# A nanobody at the strand edge of a Rossmann-fold protein

The nanobody covers an exposed β-strand edge and the neighboring helices and loops of a TIGR00730 family Rossmann-fold protein from Eubacterium sp. This surface mixes hydrophobic side chains with charged ones. All structures and binding outcomes here come from computation, and none has been measured.

Target sequence: MAFACVFCSASKSIDKGYIYEAEKVGEILSEYGYDLVYGGDKVGLMGAISQSMKKNNSKIVGVCVKDMYYEEKYNENCDEIVICDGLSERKQCMKKMADLFLVLPGGIGTLDELIEVISEKKLGYMKQTIIIYDSKGIYDEFFFGIENLIKEKFIKSDIRTLWYRVSDLKSLINMLDREKMKQV

Starting nanobody: QVQLQESGGGLVQAGGSLRLSCAASGGILSRNSMGWFRQAPGKEREFVAASGSIVNTNYYADSVRGRFTISRDNAKNTVYLEMNSLKPEDTAVYYCAADKILYGGSGGPERIKFWGQGTQVTVSS

Numbering runs sequentially along each chain and follows no antibody scheme. Initially, the binder's CDR3 pairs with the backbone of target Ile81 and Ile83, while CDR1 and CDR2 meet target Glu80. Every replacement is in the binder, and each design is compared with the parent, the leading design at that point.

## The CDR2 patch and the middle of CDR3

Ile54→Lys with Ser106→Phe is computed to be strongly unfavorable. In the parent, Ile54 of CDR2 rests against target Phe3, Val61 and nearby side chains, and Ser106 of CDR3 hydrogen-bonds to target Lys66 and Asp85. The variant has no reliable placement. A positive charge may suit that partly hydrophobic patch poorly, especially beside target Lys59.

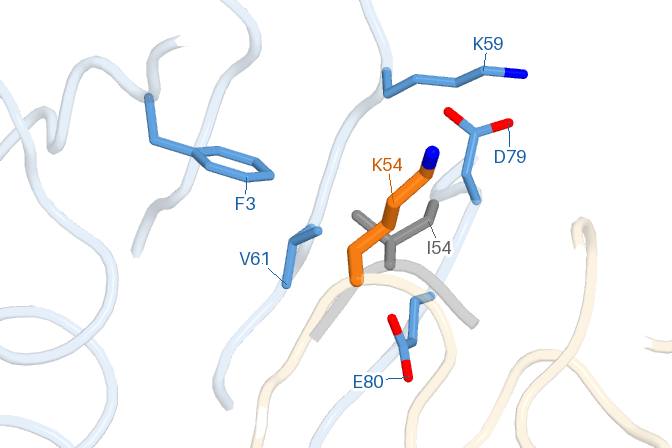
Ile54→Lys near target Phe3, Lys59, Val61 and Glu80, with the old side chain gray, the new one orange and target residues blue. Dashes in these pictures mark polar contacts in a single prediction; the description keeps to bonds found in a majority of the models.

The design carrying Ser53→Lys and Gly104→Thr is superior by the score. Lys53 keeps its backbone bond to target Glu80 and adds a hydrogen bond to the backbone of target Asp79. Thr104 preserves the pairing with target Ile83 and also bonds to that backbone through its hydroxyl. Either addition could help secure the strand edge, and both replacements pass into the parent.

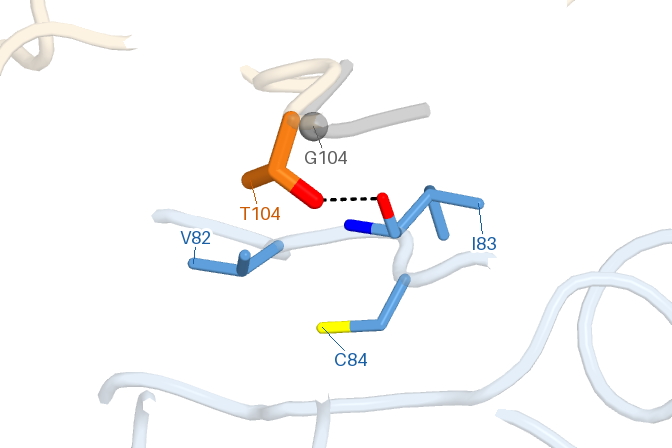
Gly104→Thr beside target Val82, Ile83 and Cys84.

Combining Ile54→Phe and Ser106→Gly gives a design inferior by the score. The ring retains target Lys59, Val61 and Glu80 but loses Phe3 and Asp79, suggesting a poorer fit. Gly106 gives up serine's backbone bonds to target Lys66 and Asp85. New hydrogen bonds elsewhere apparently do not compensate.

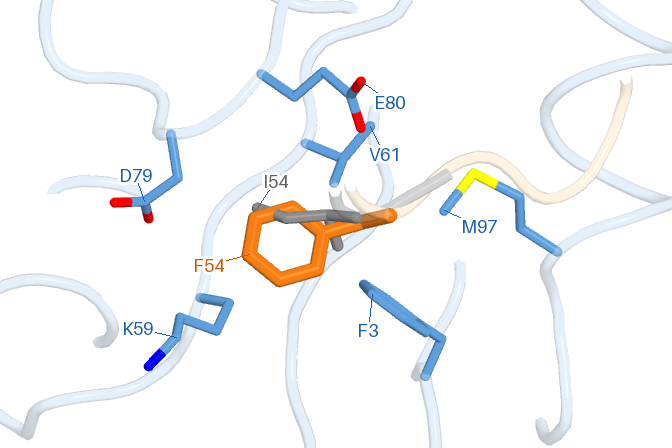
Ile54→Phe among target Phe3, Lys59, Val61 and Glu80.

Together, Tyr103→Phe and Ser106→Tyr are computed to be favorable. Position 103 in CDR3 makes little contact before or after. Tyr106 exchanges backbone hydrogen bonds for broad contact with target Lys66, Cys84 and Asp85, and binder Gly108 gains a backbone bond to target Tyr69. The added surface may outweigh a lost bond between binder Leu102 and target Ile83. Both replacements are kept.

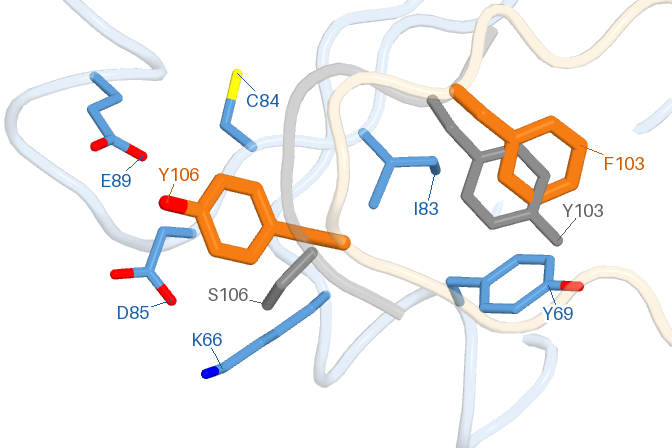
Ser106→Tyr and Tyr103→Phe near target Lys66, Tyr69, Cys84 and Asp85, with the old binder laid onto the new pose.

## The paired strand and its charged borders

Thr57→Val with Leu102→Arg is far inferior by the score. Valine lacks the hydroxyl that links CDR2's Thr57 to target Lys96. Leu102 pairs with target Ile81 and lies against Val82, a hydrophobic setting that arginine may tolerate badly. The modelled complex is too uncertain to show new contacts.

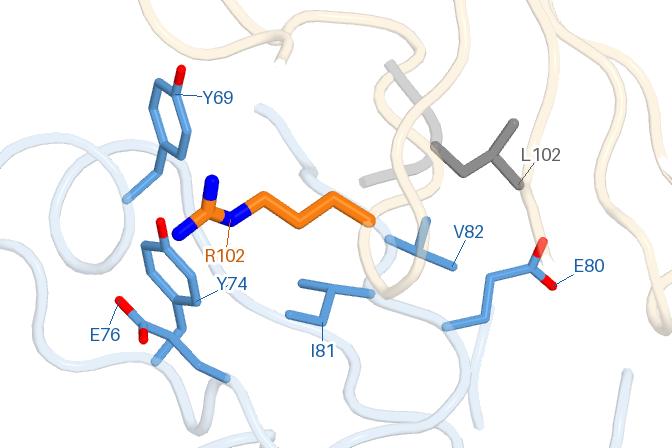
Leu102→Arg near target Glu80, Ile81 and Val82, with the variant laid onto the parent's pose.

A strongly unfavorable result is computed for Ile54→Val and Arg111→Glu. The shorter valine still reaches target Phe3, Lys59 and Val61 but no longer nestles against Asp79 and Glu80. In CDR3, Glu111 loses arginine's salt bridge to target Glu72 and its hydrogen bond to the backbone of target Tyr69. Placing an acid near another acid plausibly adds to the cost.

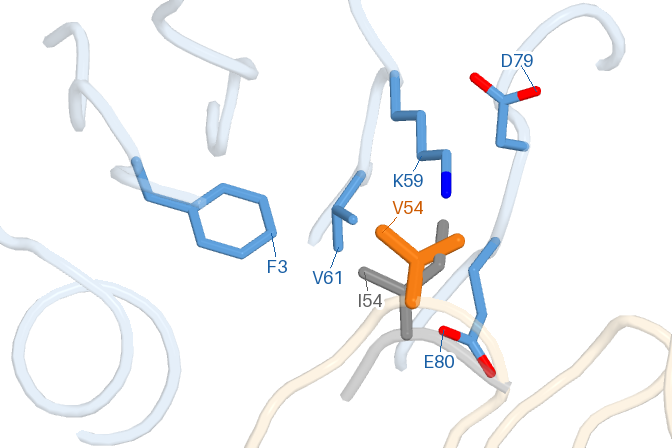
Ile54→Val facing target Phe3, Lys59, Val61, Asp79 and Glu80.

Pairing Tyr59→Ile with Lys100→Arg is computed to be unfavorable. The binder's Tyr59 only grazes target Val82 and Cys93, and isoleucine makes no lasting contact. Arg100 maintains lysine's bonds to the backbone of target Glu76 and Ile81 and adds one to Cys78. These contacts do not explain the decline.

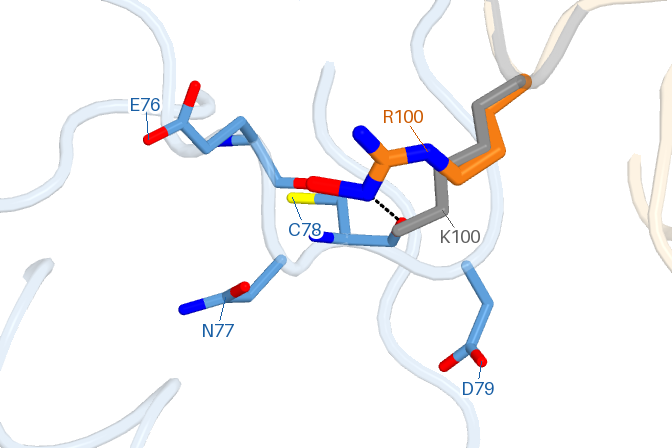
Lys100→Arg at the target loop from Glu76 to Asp79.

## The tyrosine-lined hollow and the Glu80 rim

On its own, Ile101→Phe is superior by the score. Both side chains of this CDR3 position meet target Tyr69, Tyr74, Ile81 and Ile83, but the ring probably fills the hollow better. Binder Leu102 regains its backbone bond to target Ile83, and Phe103 settles against target Tyr69 and Ile83. Binder Tyr106 loses contact with target Cys84 and Asp85, and Lys53 draws back somewhat from target Asp79. Phe101 joins the parent.

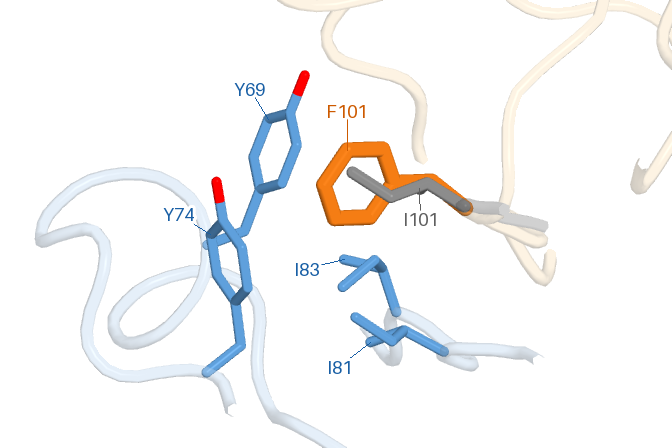
Ile101→Phe among target Tyr69, Tyr74, Ile81 and Ile83.

With Thr57→Leu and Phe101→His, the design is computed to be strongly unfavorable. Leu57 leans on target Lys96, which threonine now only brushes. His101 keeps the same neighbors and adds a hydrogen bond to target Tyr74, yet binder Lys100 loses its pairing with target Ile81 and Ile54 leaves target Phe3. A smaller, polar ring may anchor the loop less well.

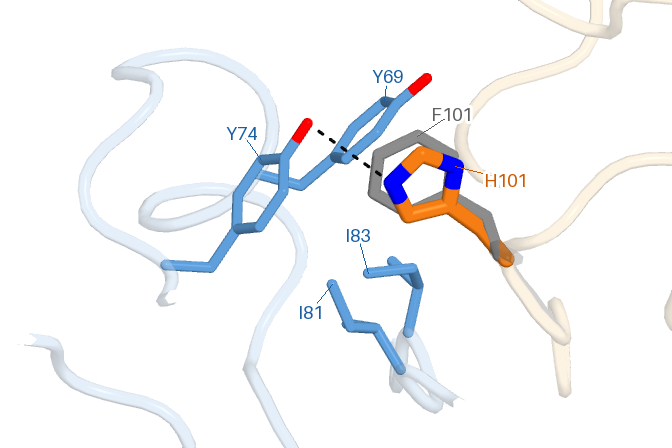
Phe101→His among target Tyr69, Tyr74, Ile81 and Ile83.

Ser33→Ala plus Gly107→Ser is inferior by the score. Alanine removes the hydrogen bond from CDR1 to target Glu80, while position 107 in CDR3 stays at the fringe of target Tyr70. The missing hydroxyl is the likelier cause, although losing glycine's flexibility could also matter.

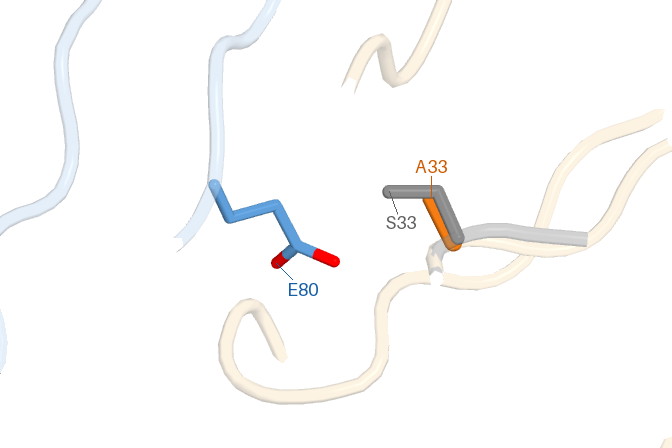
Ser33→Ala opposite target Glu80.

For Lys53→Trp with Thr104→Glu, the computed effect is strongly unfavorable. Trp53 retains the bonds to target Asp79 and Glu80 and adds contact with target Lys59. Glu104 loses threonine's bonds to target Ile83 and Glu89, perhaps through repulsion by the latter. The binder shifts, breaking its links from Ser33 to target Glu80 and from Lys100 to target Ile81, and bringing its Arg31 near the like-charged target Lys54.

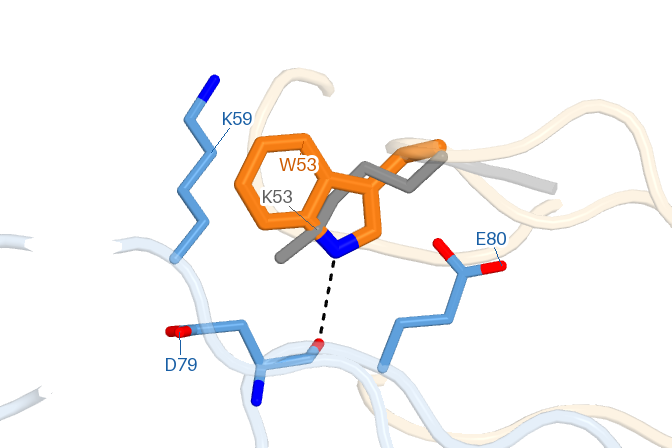
Lys53→Trp beside target Lys59, Asp79 and Glu80.

Gly52→Asn and Phe103→Leu yield a design far inferior by the score. Gly52 of CDR2 sits at the edge of target Glu80, where a side chain may be crowded, and leucine removes the ring lying against target Tyr69 and Ile83. No dependable pose emerges to distinguish these explanations.

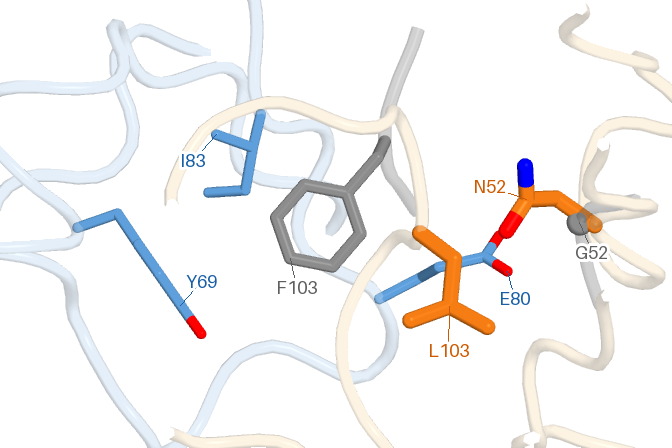
Phe103→Leu and Gly52→Asn near target Tyr69, Glu80 and Ile83, with the variant laid onto the parent's pose.

## The flanking helices and the Glu80 contacts

Thr57→Leu alone is computed to be unfavorable. Leucine again presses against target Lys96, and binder Val55 gains contact with target Val61, so more contact need not mean improvement. The contacts offer no clear cause. Because this decline is smaller than the one with Phe101→His included, histidine probably carries a cost of its own.

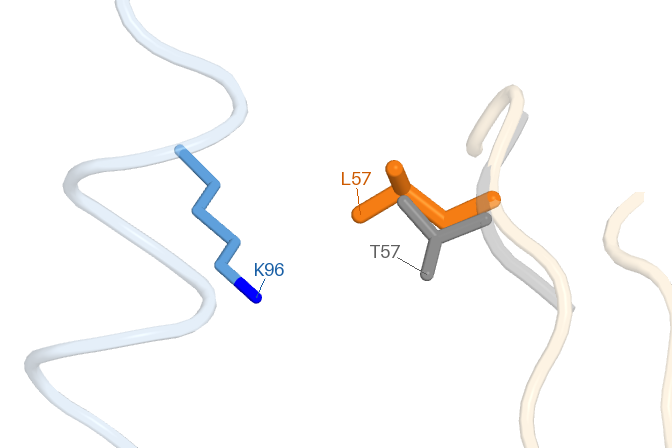
Thr57→Leu next to target Lys96.

The combination of Ser33→Arg and Phe101→Tyr is far inferior by the score. The binder cannot be placed with confidence. Arginine may be too long to take over serine's close bond to target Glu80 despite its complementary charge, and tyrosine's hydroxyl may not fit the hollow by target Tyr69 and Tyr74.

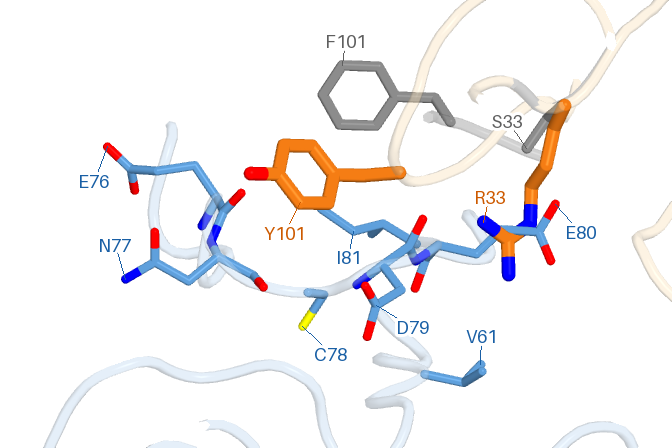
Phe101→Tyr and Ser33→Arg near target Glu76, Glu80 and Ile81, with the variant laid onto the parent's pose.

Gly52→Ser with Arg111→Leu is computed to be strongly unfavorable. Ser52 gains a hydrogen bond to target Glu80, but neighboring Lys53 loses its bonds to target Asp79 and Glu80, and Ile54 leaves target Phe3. Leu111 stays against target Tyr69 and Glu72 and reaches Tyr74, while forfeiting the salt bridge and a bond to the backbone of target Tyr70. Both a disturbed CDR2 and the lost charge could contribute.

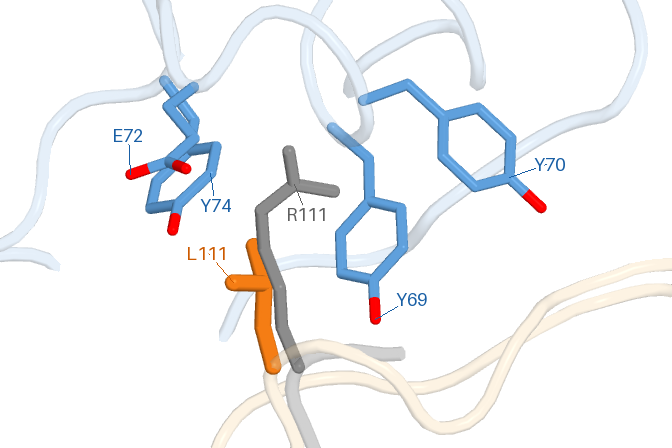
Arg111→Leu beside target Tyr69, Tyr70, Glu72 and Tyr74.

## The interface as a whole

The best design carries Ser53→Lys, Ile101→Phe, Tyr103→Phe, Gly104→Thr and Ser106→Tyr. It is far superior to the start by the score, and its interface is predicted with confidence.

Final nanobody: QVQLQESGGGLVQAGGSLRLSCAASGGILSRNSMGWFRQAPGKEREFVAASGKIVNTNYYADSVRGRFTISRDNAKNTVYLEMNSLKPEDTAVYYCAADKFLFTGYGGPERIKFWGQGTQVTVSS

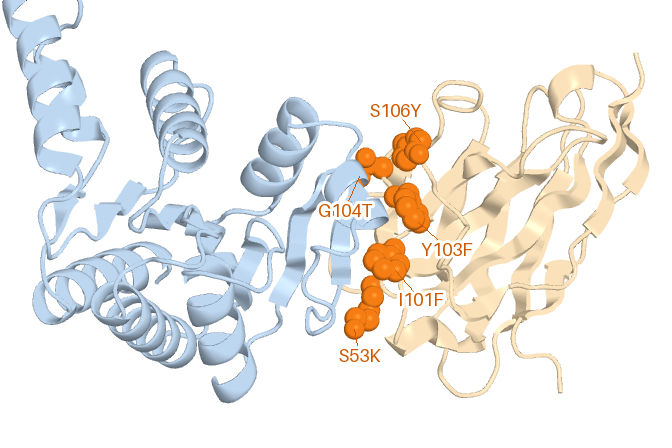
The final complex, with the target pale blue, the binder pale orange and side chains that differ from the start as orange spheres.

The predictions favor a CDR3 that pairs with the backbone of target Ile81 and Ile83, supported by lysine at binder position 100, leucine at 102 and threonine at 104. Phenylalanine at 101, filling the hollow by target Tyr69 and Tyr74, is the only gain shown in isolation. Aromatic rings at 103 and 106 accompany improvement, and arginine at 111 supplies the salt bridge to target Glu72.

Around target Glu80, they favor serine at binder position 33, glycine at 52 and lysine at 53, with isoleucine at 54 covering target Phe3 and Val61. They discourage leucine at 57, polar rings at 101, positive charge at 54 or 102, and acids at 104 or 111. Apart from leucine at 57, these warnings rest on paired replacements and remain inferences.